Editing an antibody Fv against a Verrucomicrobiota toxin

The target was a toxin from Verrucomicrobiota, or possibly one domain of it.

Target sequence: MARVVYSNAAKTDLVEIWDYISADSQRQADRLLEKFRAKLEHLAKWNTLGRPRPEFGKDCRSYPFGKYCFFFRPVDDGIEVIRVIHSARDLDQIDFPE

Starting Fv, numbered sequentially along each chain: VH: QVQLVQSGAEVKKPGASVKVSCKASGYTSTYYLVNWVRQAPGQGLEWIGVILTVLDITWLDQKFKDRVTITVDKSTSTAYMELSSLRSEDTAVYYCARKSPSNYYFLYWGQGTLVTVSS VL: EIVLTQSPATLSLSPGERATLSCRASESLEDDGDTYLNWFQQKPGQPPKLLIHAASNLASGVPSRFSGSGSGTDFTLTISSLEPEDFAVYFCQQSNILPYTFGGGTKVEIK

A model of the two together, with the target as the first chain:
Amino acid sequence: MARVVYSNAAKTDLVEIWDYISADSQRQADRLLEKFRAKLEHLAKWNTLGRPRPEFGKDCRSYPFGKYCFFFRPVDDGIEVIRVIHSARDLDQIDFPE
Amino acid sequence: QVQLVQSGAEVKKPGASVKVSCKASGYTSTYYLVNWVRQAPGQGLEWIGVILTVLDITWLDQKFKDRVTITVDKSTSTAYMELSSLRSEDTAVYYCARKSPSNYYFLYWGQGTLVTVSS
Amino acid sequence: EIVLTQSPATLSLSPGERATLSCRASESLEDDGDTYLNWFQQKPGQPPKLLIHAASNLASGVPSRFSGSGSGTDFTLTISSLEPEDFAVYFCQQSNILPYTFGGGTKVEIK
């Protein structure tokens, strides 16, 4: 079974995204993160999807999803999610952990 | 409207485990973002970790990562924090907490669960 | 991890006096135009109660004698004229970066 693991930075990103959206609607925050989960599970299954982003780390790939972008790398049997970033943010200002 | 109700006080021996429950009433979502915080007698507050249930992820403070498991039973809308390999310094009141709609601060707190670890 | 240092540890005052409590963060609590510093009051046997969020915004139902100020790494909670119910422990807390952290507290006690 393909697995999705999260870096500490990605976990922080996701908690903050849920917190931000839930200020307006907890149901909308839950629904968005359910869609994130489904897409990330798909990417874990097909872990060569997305655009290569070697400037952000070895084997890093990006995949846009709505107003967000997933940054991840393939691992044994799945992916490691590195960051989840709002598309309006300046990527040059964002730290990508190794 | 949101109330967090925790399980009752526990007395444990060193080396045992304790599992504290936290149930939200009035909360309609099947998904939680629940924080856990503890306070030793006469001491300050110490954040333990958070669970984001929709993605089945937990973020644990480094000092707890090997001894704490945070889970949710979705069928009962109940969060759990389990602390293993208990020591006397783990004697504390354990709180579950949830942020307000603005999500910048902890507005909703459980009543606290006293865990006493004594030989 | 962001360390919050509160001073003084104990503040011995009489009712009617002004209390000034300090919280210093090891790194900035500003992000994207928001300030992630909160103040809590705690009385014995009770969970913490929110007083101030975003450094300066009074929480609902909190008396106007409480005020917060500061930015970056230096923050202050002020109680303009102490009432008997204000003798308690006060904590600052940051919610900018996981793990979230609390200051060690300032006990405001009767002189």

All structures and binding outcomes here were computed predictions, not measurements.

The first step combined heavy-chain V54F and R98E, which were expected to weaken the complex greatly. V54, in CDR-H2, had rested against the target's L33 and E34, its backbone hydrogen-bonding to R37, while R98 only grazed Q26. The variant could not be placed reliably, so ring bulk and charge reversal were both suspects. The starting design remained the reference.

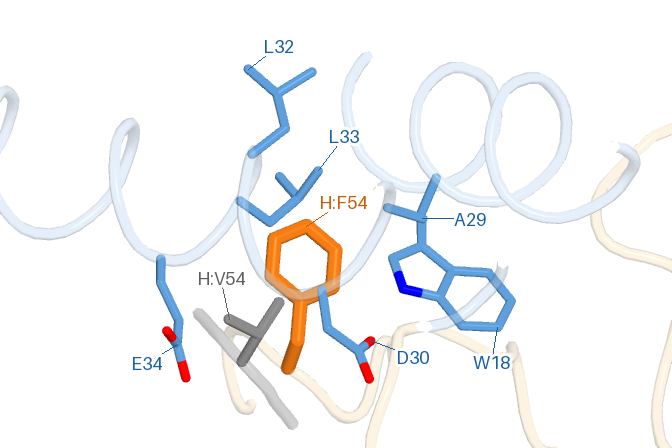
Heavy-chain V54F, laid onto the earlier pose, near target D30, L33 and E34, with the old side chain gray, the new one orange and target residues blue. Dashes in these pictures mark polar contacts in a single prediction; a bond that most other predictions lack is treated as absent in the text.

With heavy-chain K99S and P101T, the binder was predicted to fall far short of the reference. In CDR-H3, K99 had formed a salt bridge with the target's D19, and P101 had lain against A23. No dependable pose emerged. Losing lysine's reach or proline's rigidity may have unsettled the loop.

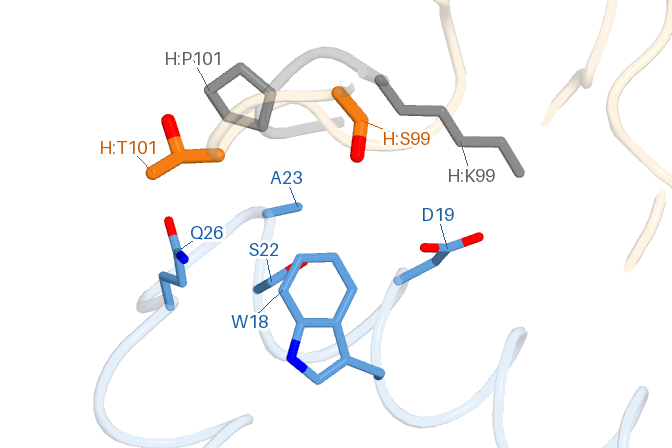
Heavy-chain K99S and P101T near target W18, D19 and A23.

After heavy-chain L55Y and light-chain Y100N, the modeled complex formed far less readily. L55, in CDR-H2, had nestled among the target's L14, L33 and R37, whereas Y100, in CDR-L3, just brushed V15. The pose became uncertain, but a large, polar-tipped ring plausibly suited that greasy site poorly.

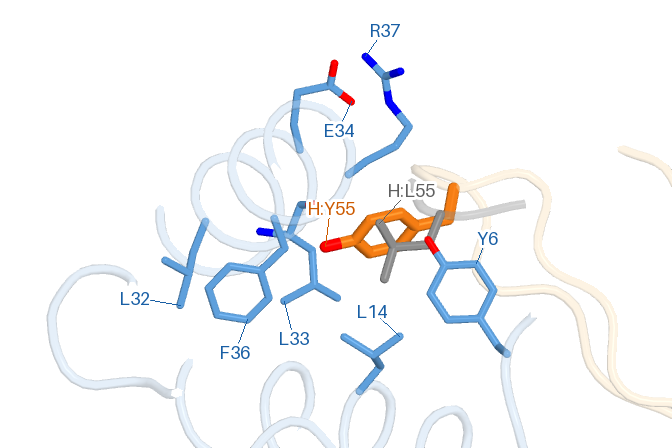
Heavy-chain L55Y near target L14, L33 and R37.

The next edits were heavy-chain Y27E and light-chain I97K, and the predicted outcome was an improvement. Y27, in CDR-H1, had skimmed the target's Q26, but neither new residue touched the target consistently. Heavy-chain Y104 did gain contact with A23, though the contacts offered no clear explanation. This became the reference.

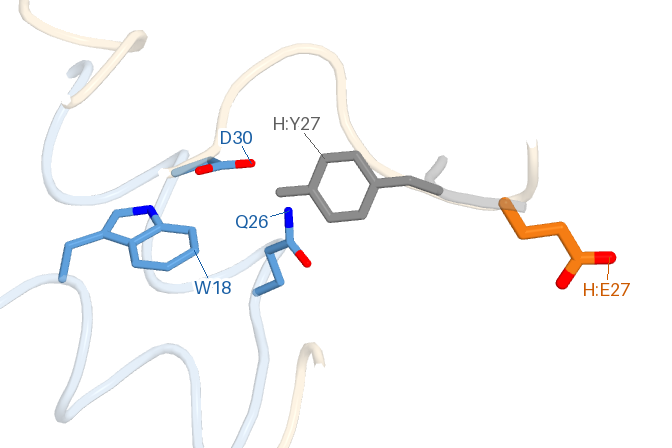
Heavy-chain Y27E near target Q26 and D30.

When heavy-chain S102N and Y104R were modeled, the complex was stabilized. N102 lightly touched the target's S22 as well as A23, and R104 took over the tyrosine's contact with A23. Between them, the unedited N103 now met W18 and hydrogen-bonded to D19 and S22, suggesting a better-seated CDR-H3. Both edits were carried forward.

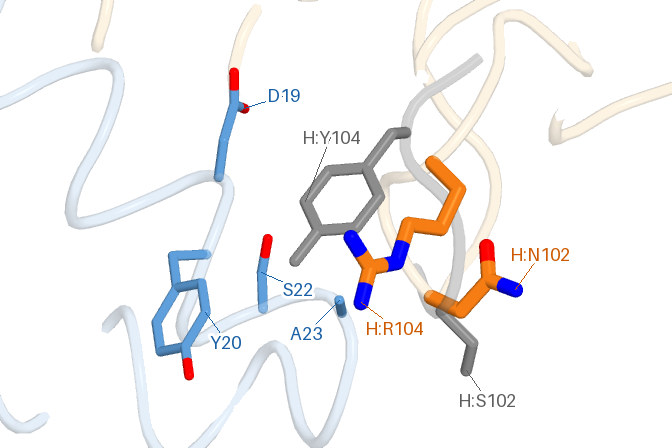
Heavy-chain S102N and Y104R near target D19, S22 and A23.

Heavy-chain Y31S and L55P were expected to weaken the complex severely. Serine kept Y31's contact with the target's D30 but lost both the packing and the hydrogen bond at E34. Proline touched Y6, L14 and L33 but not R37. The backbone bond from heavy-chain V54 to R37 also vanished, perhaps because proline distorted the loop, and heavy-chain N103 left W18.

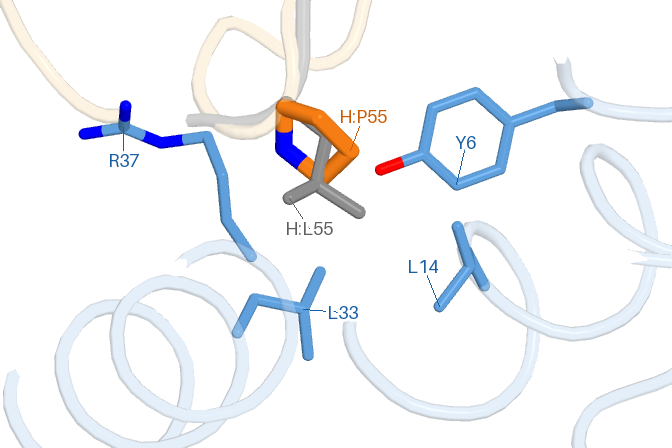
Heavy-chain L55P near target Y6, L14, L33 and R37.

Given heavy-chain L52F and V54T, the binder did much worse than the reference in the prediction. L52 had sat amid the target's L14, V15, W18 and L33. There was no trustworthy new pose, but phenylalanine may have crowded this hydrophobic patch, or threonine's hydroxyl may have been unwelcome beside the target's L33.

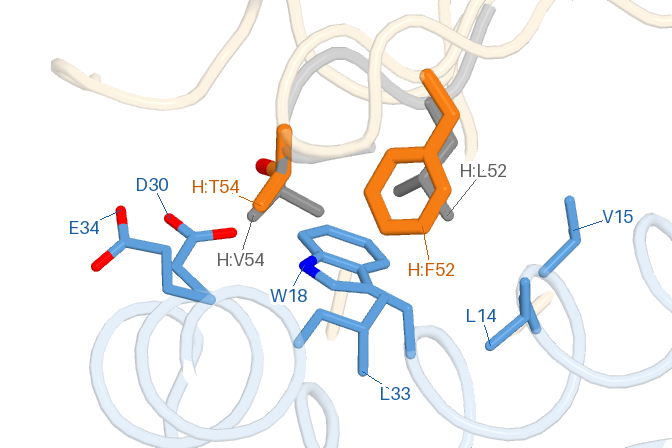
Heavy-chain L52F and V54T near target V15, W18 and L33.

With heavy-chain L33M and L55R, the complex was predicted to form much less readily. The binder's L33, in CDR-H1, had leaned on the target's V15 and W18. The variant found no convincing placement. Arginine at 55 would have brought positive charge into a hydrophobic site beside the target's R37, a likely liability.

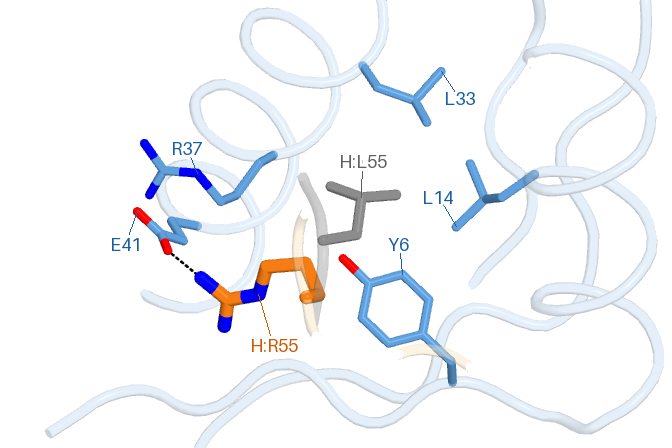
Heavy-chain L55R near target L14, L33 and R37.

Heavy-chain Y32L and L55F came next, and the computed result was a steep decline. Position 32 lost its faint touch on the target's W18 and Q26. F55 kept leucine's partners and added Y6 and F36, but heavy-chain I57 lost L14 and heavy-chain N103 lost its bond to D19. The ring may have won its contacts by displacing other parts of the binder.

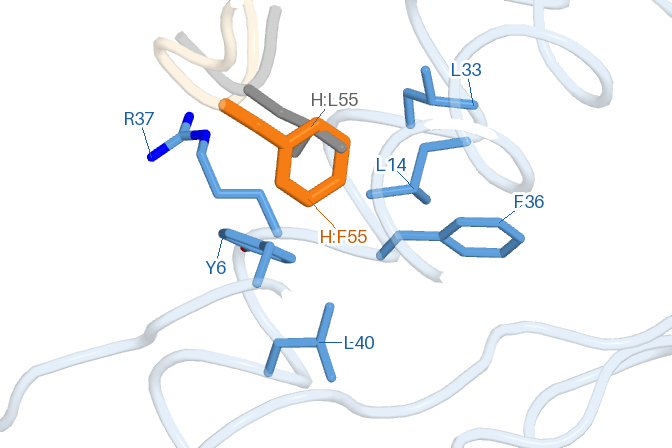
Heavy-chain L55F near target Y6, L14, L33, F36 and R37.

When heavy-chain L55Y was modeled with light-chain L98S, the complex was strongly destabilized. L98, in CDR-L3, had covered the target's V15, a job for which serine has little nonpolar surface. No reliable pose resulted. The same outcome with a different partner edit deepened suspicion of tyrosine at 55.

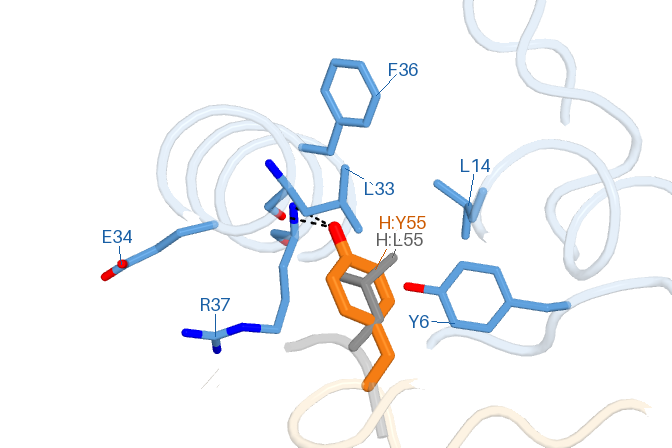
Heavy-chain L55Y near target L14, L33, F36 and R37.

Heavy-chain V54I and light-chain Y100R were expected to strengthen the complex. Isoleucine retained valine's contacts, including the backbone bond to the target's R37, and also reached D30. Y100 had by then been hydrogen-bonding to D19, and arginine replaced that with salt bridges to E16 and D19, a natural match for this acidic stretch of helix. Although heavy-chain N103 lost its hold on W18, D19 and S22, the pair became the new reference.

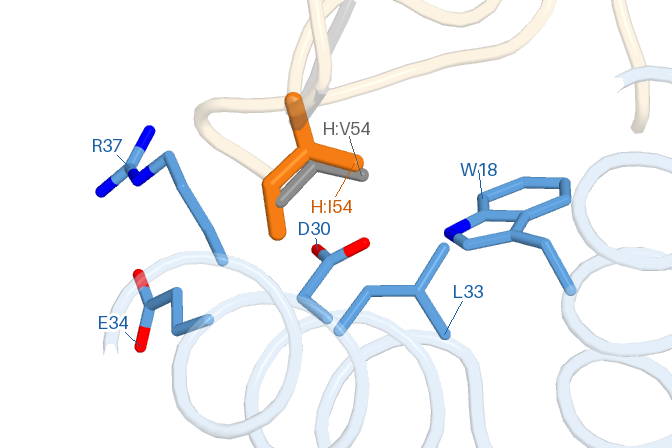
Heavy-chain V54I near target D30, L33, E34 and R37.

Carrying heavy-chain E27L and L55I, the binder underperformed the reference in the model. Position 27 gave up a marginal contact with the target's Q26. I55 kept L14 and R37 and gained Y6 and F36, but let go of L33. Heavy-chain W59 gained a hydrogen bond to the backbone of N8, while heavy-chain Y31 stopped resting on D30 and E34. Shape at 55 seemed to matter as well as hydrophobicity.

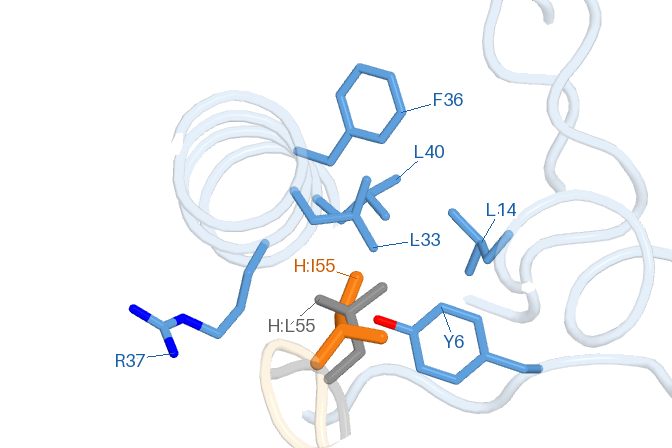
Heavy-chain L55I near target Y6, L14, L33 and F36.

After heavy-chain K99N and N103L, the predicted complex formed less readily. The salt bridge from 99 to the target's D19 became a hydrogen bond from a shorter, neutral side chain, and L103 merely brushed S22 and A23. Heavy-chain L52 and L55 both lost the target's L33, so the cost may have arisen partly outside CDR-H3.

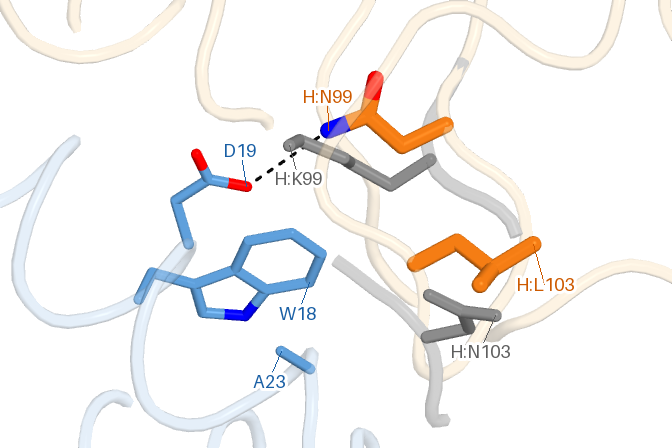
Heavy-chain K99N and N103L near target W18, D19 and A23.

The edits heavy-chain P101S and R104Y brought essentially no change in predicted binding. Serine settled against the target's Q26, which proline had only grazed, but tyrosine lost arginine's contact with A23, and heavy-chain S29 lost a hydrogen bond to Q26. Gains and losses may have canceled, and the reference stayed.

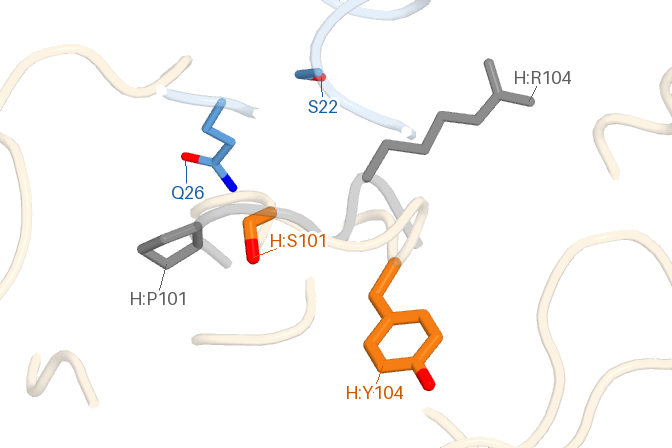
Heavy-chain P101S and R104Y near target S22 and Q26, with the old binder laid onto the new pose.

When heavy-chain L33T and F106L were modeled, the complex became more stable. Threonine still touched the target's W18, and position 106 had no lasting target contact before or after. Elsewhere in the heavy chain, K99 traded its D19 salt bridge for a hydrogen bond to S22, N102 made a backbone-to-backbone bond with S22, W59 packed against T12, and L52 lost the target's L33. The smaller side chains may have let CDR-H3 reseat. Both edits were kept.

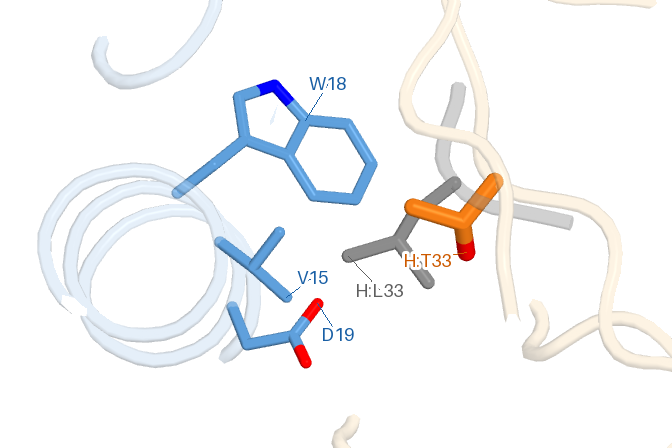
Heavy-chain L33T near target V15, W18 and D19.

That variant was the best overall, with a confidently modeled interface and far better predicted binding than the start. It carried heavy-chain Y27E, L33T, V54I, S102N, Y104R and F106L, plus light-chain I97K and Y100R.

Final sequence: VH: QVQLVQSGAEVKKPGASVKVSCKASGETSTYYTVNWVRQAPGQGLEWIGVILTILDITWLDQKFKDRVTITVDKSTSTAYMELSSLRSEDTAVYYCARKSPNNRYLLYWGQGTLVTVSS VL: EIVLTQSPATLSLSPGERATLSCRASESLEDDGDTYLNWFQQKPGQPPKLLIHAASNLASGVPSRFSGSGSGTDFTLTISSLEPEDFAVYFCQQSNKLPRTFGGGTKVEIK

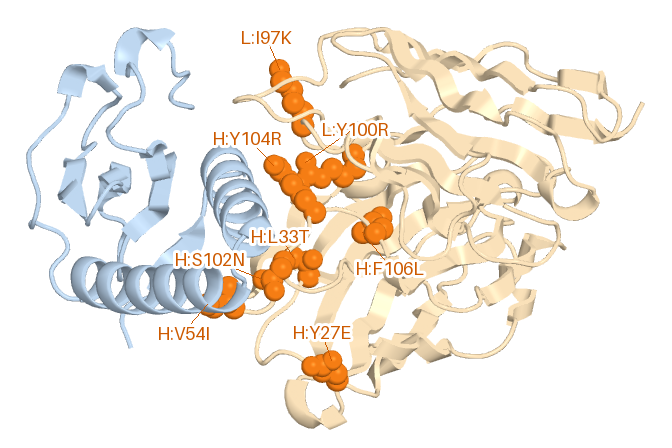
The final complex, with the target pale blue, the binder pale orange and side chains that differ from the start as orange spheres.

Since edits always came in pairs, preferences at single positions remained inferences. The predictions favored aliphatic heavy-chain L52, I54, L55 and I57 against the target's helical surface around L14, V15, W18 and L33, with the backbone at 54 bonded to R37. Around that core they favored heavy-chain Y31 bonding to E34 and R37, a compact T33 on W18, W59 on K11 and T12, and light-chain L98 over V15. On the polar side, they favored positive charge at light-chain 100 facing E16 and D19, light-chain D32 bonding to Y20, and heavy-chain K99 and N102 bonding to S22.

The clearest thing to avoid was replacing heavy-chain L55, since every variant with tyrosine, phenylalanine, proline, arginine or isoleucine there lost predicted binding. The predictions also disfavored pairs that put a ring at heavy-chain 52 or 54, put threonine at 54, or shortened heavy-chain Y31, heavy-chain K99 or light-chain L98.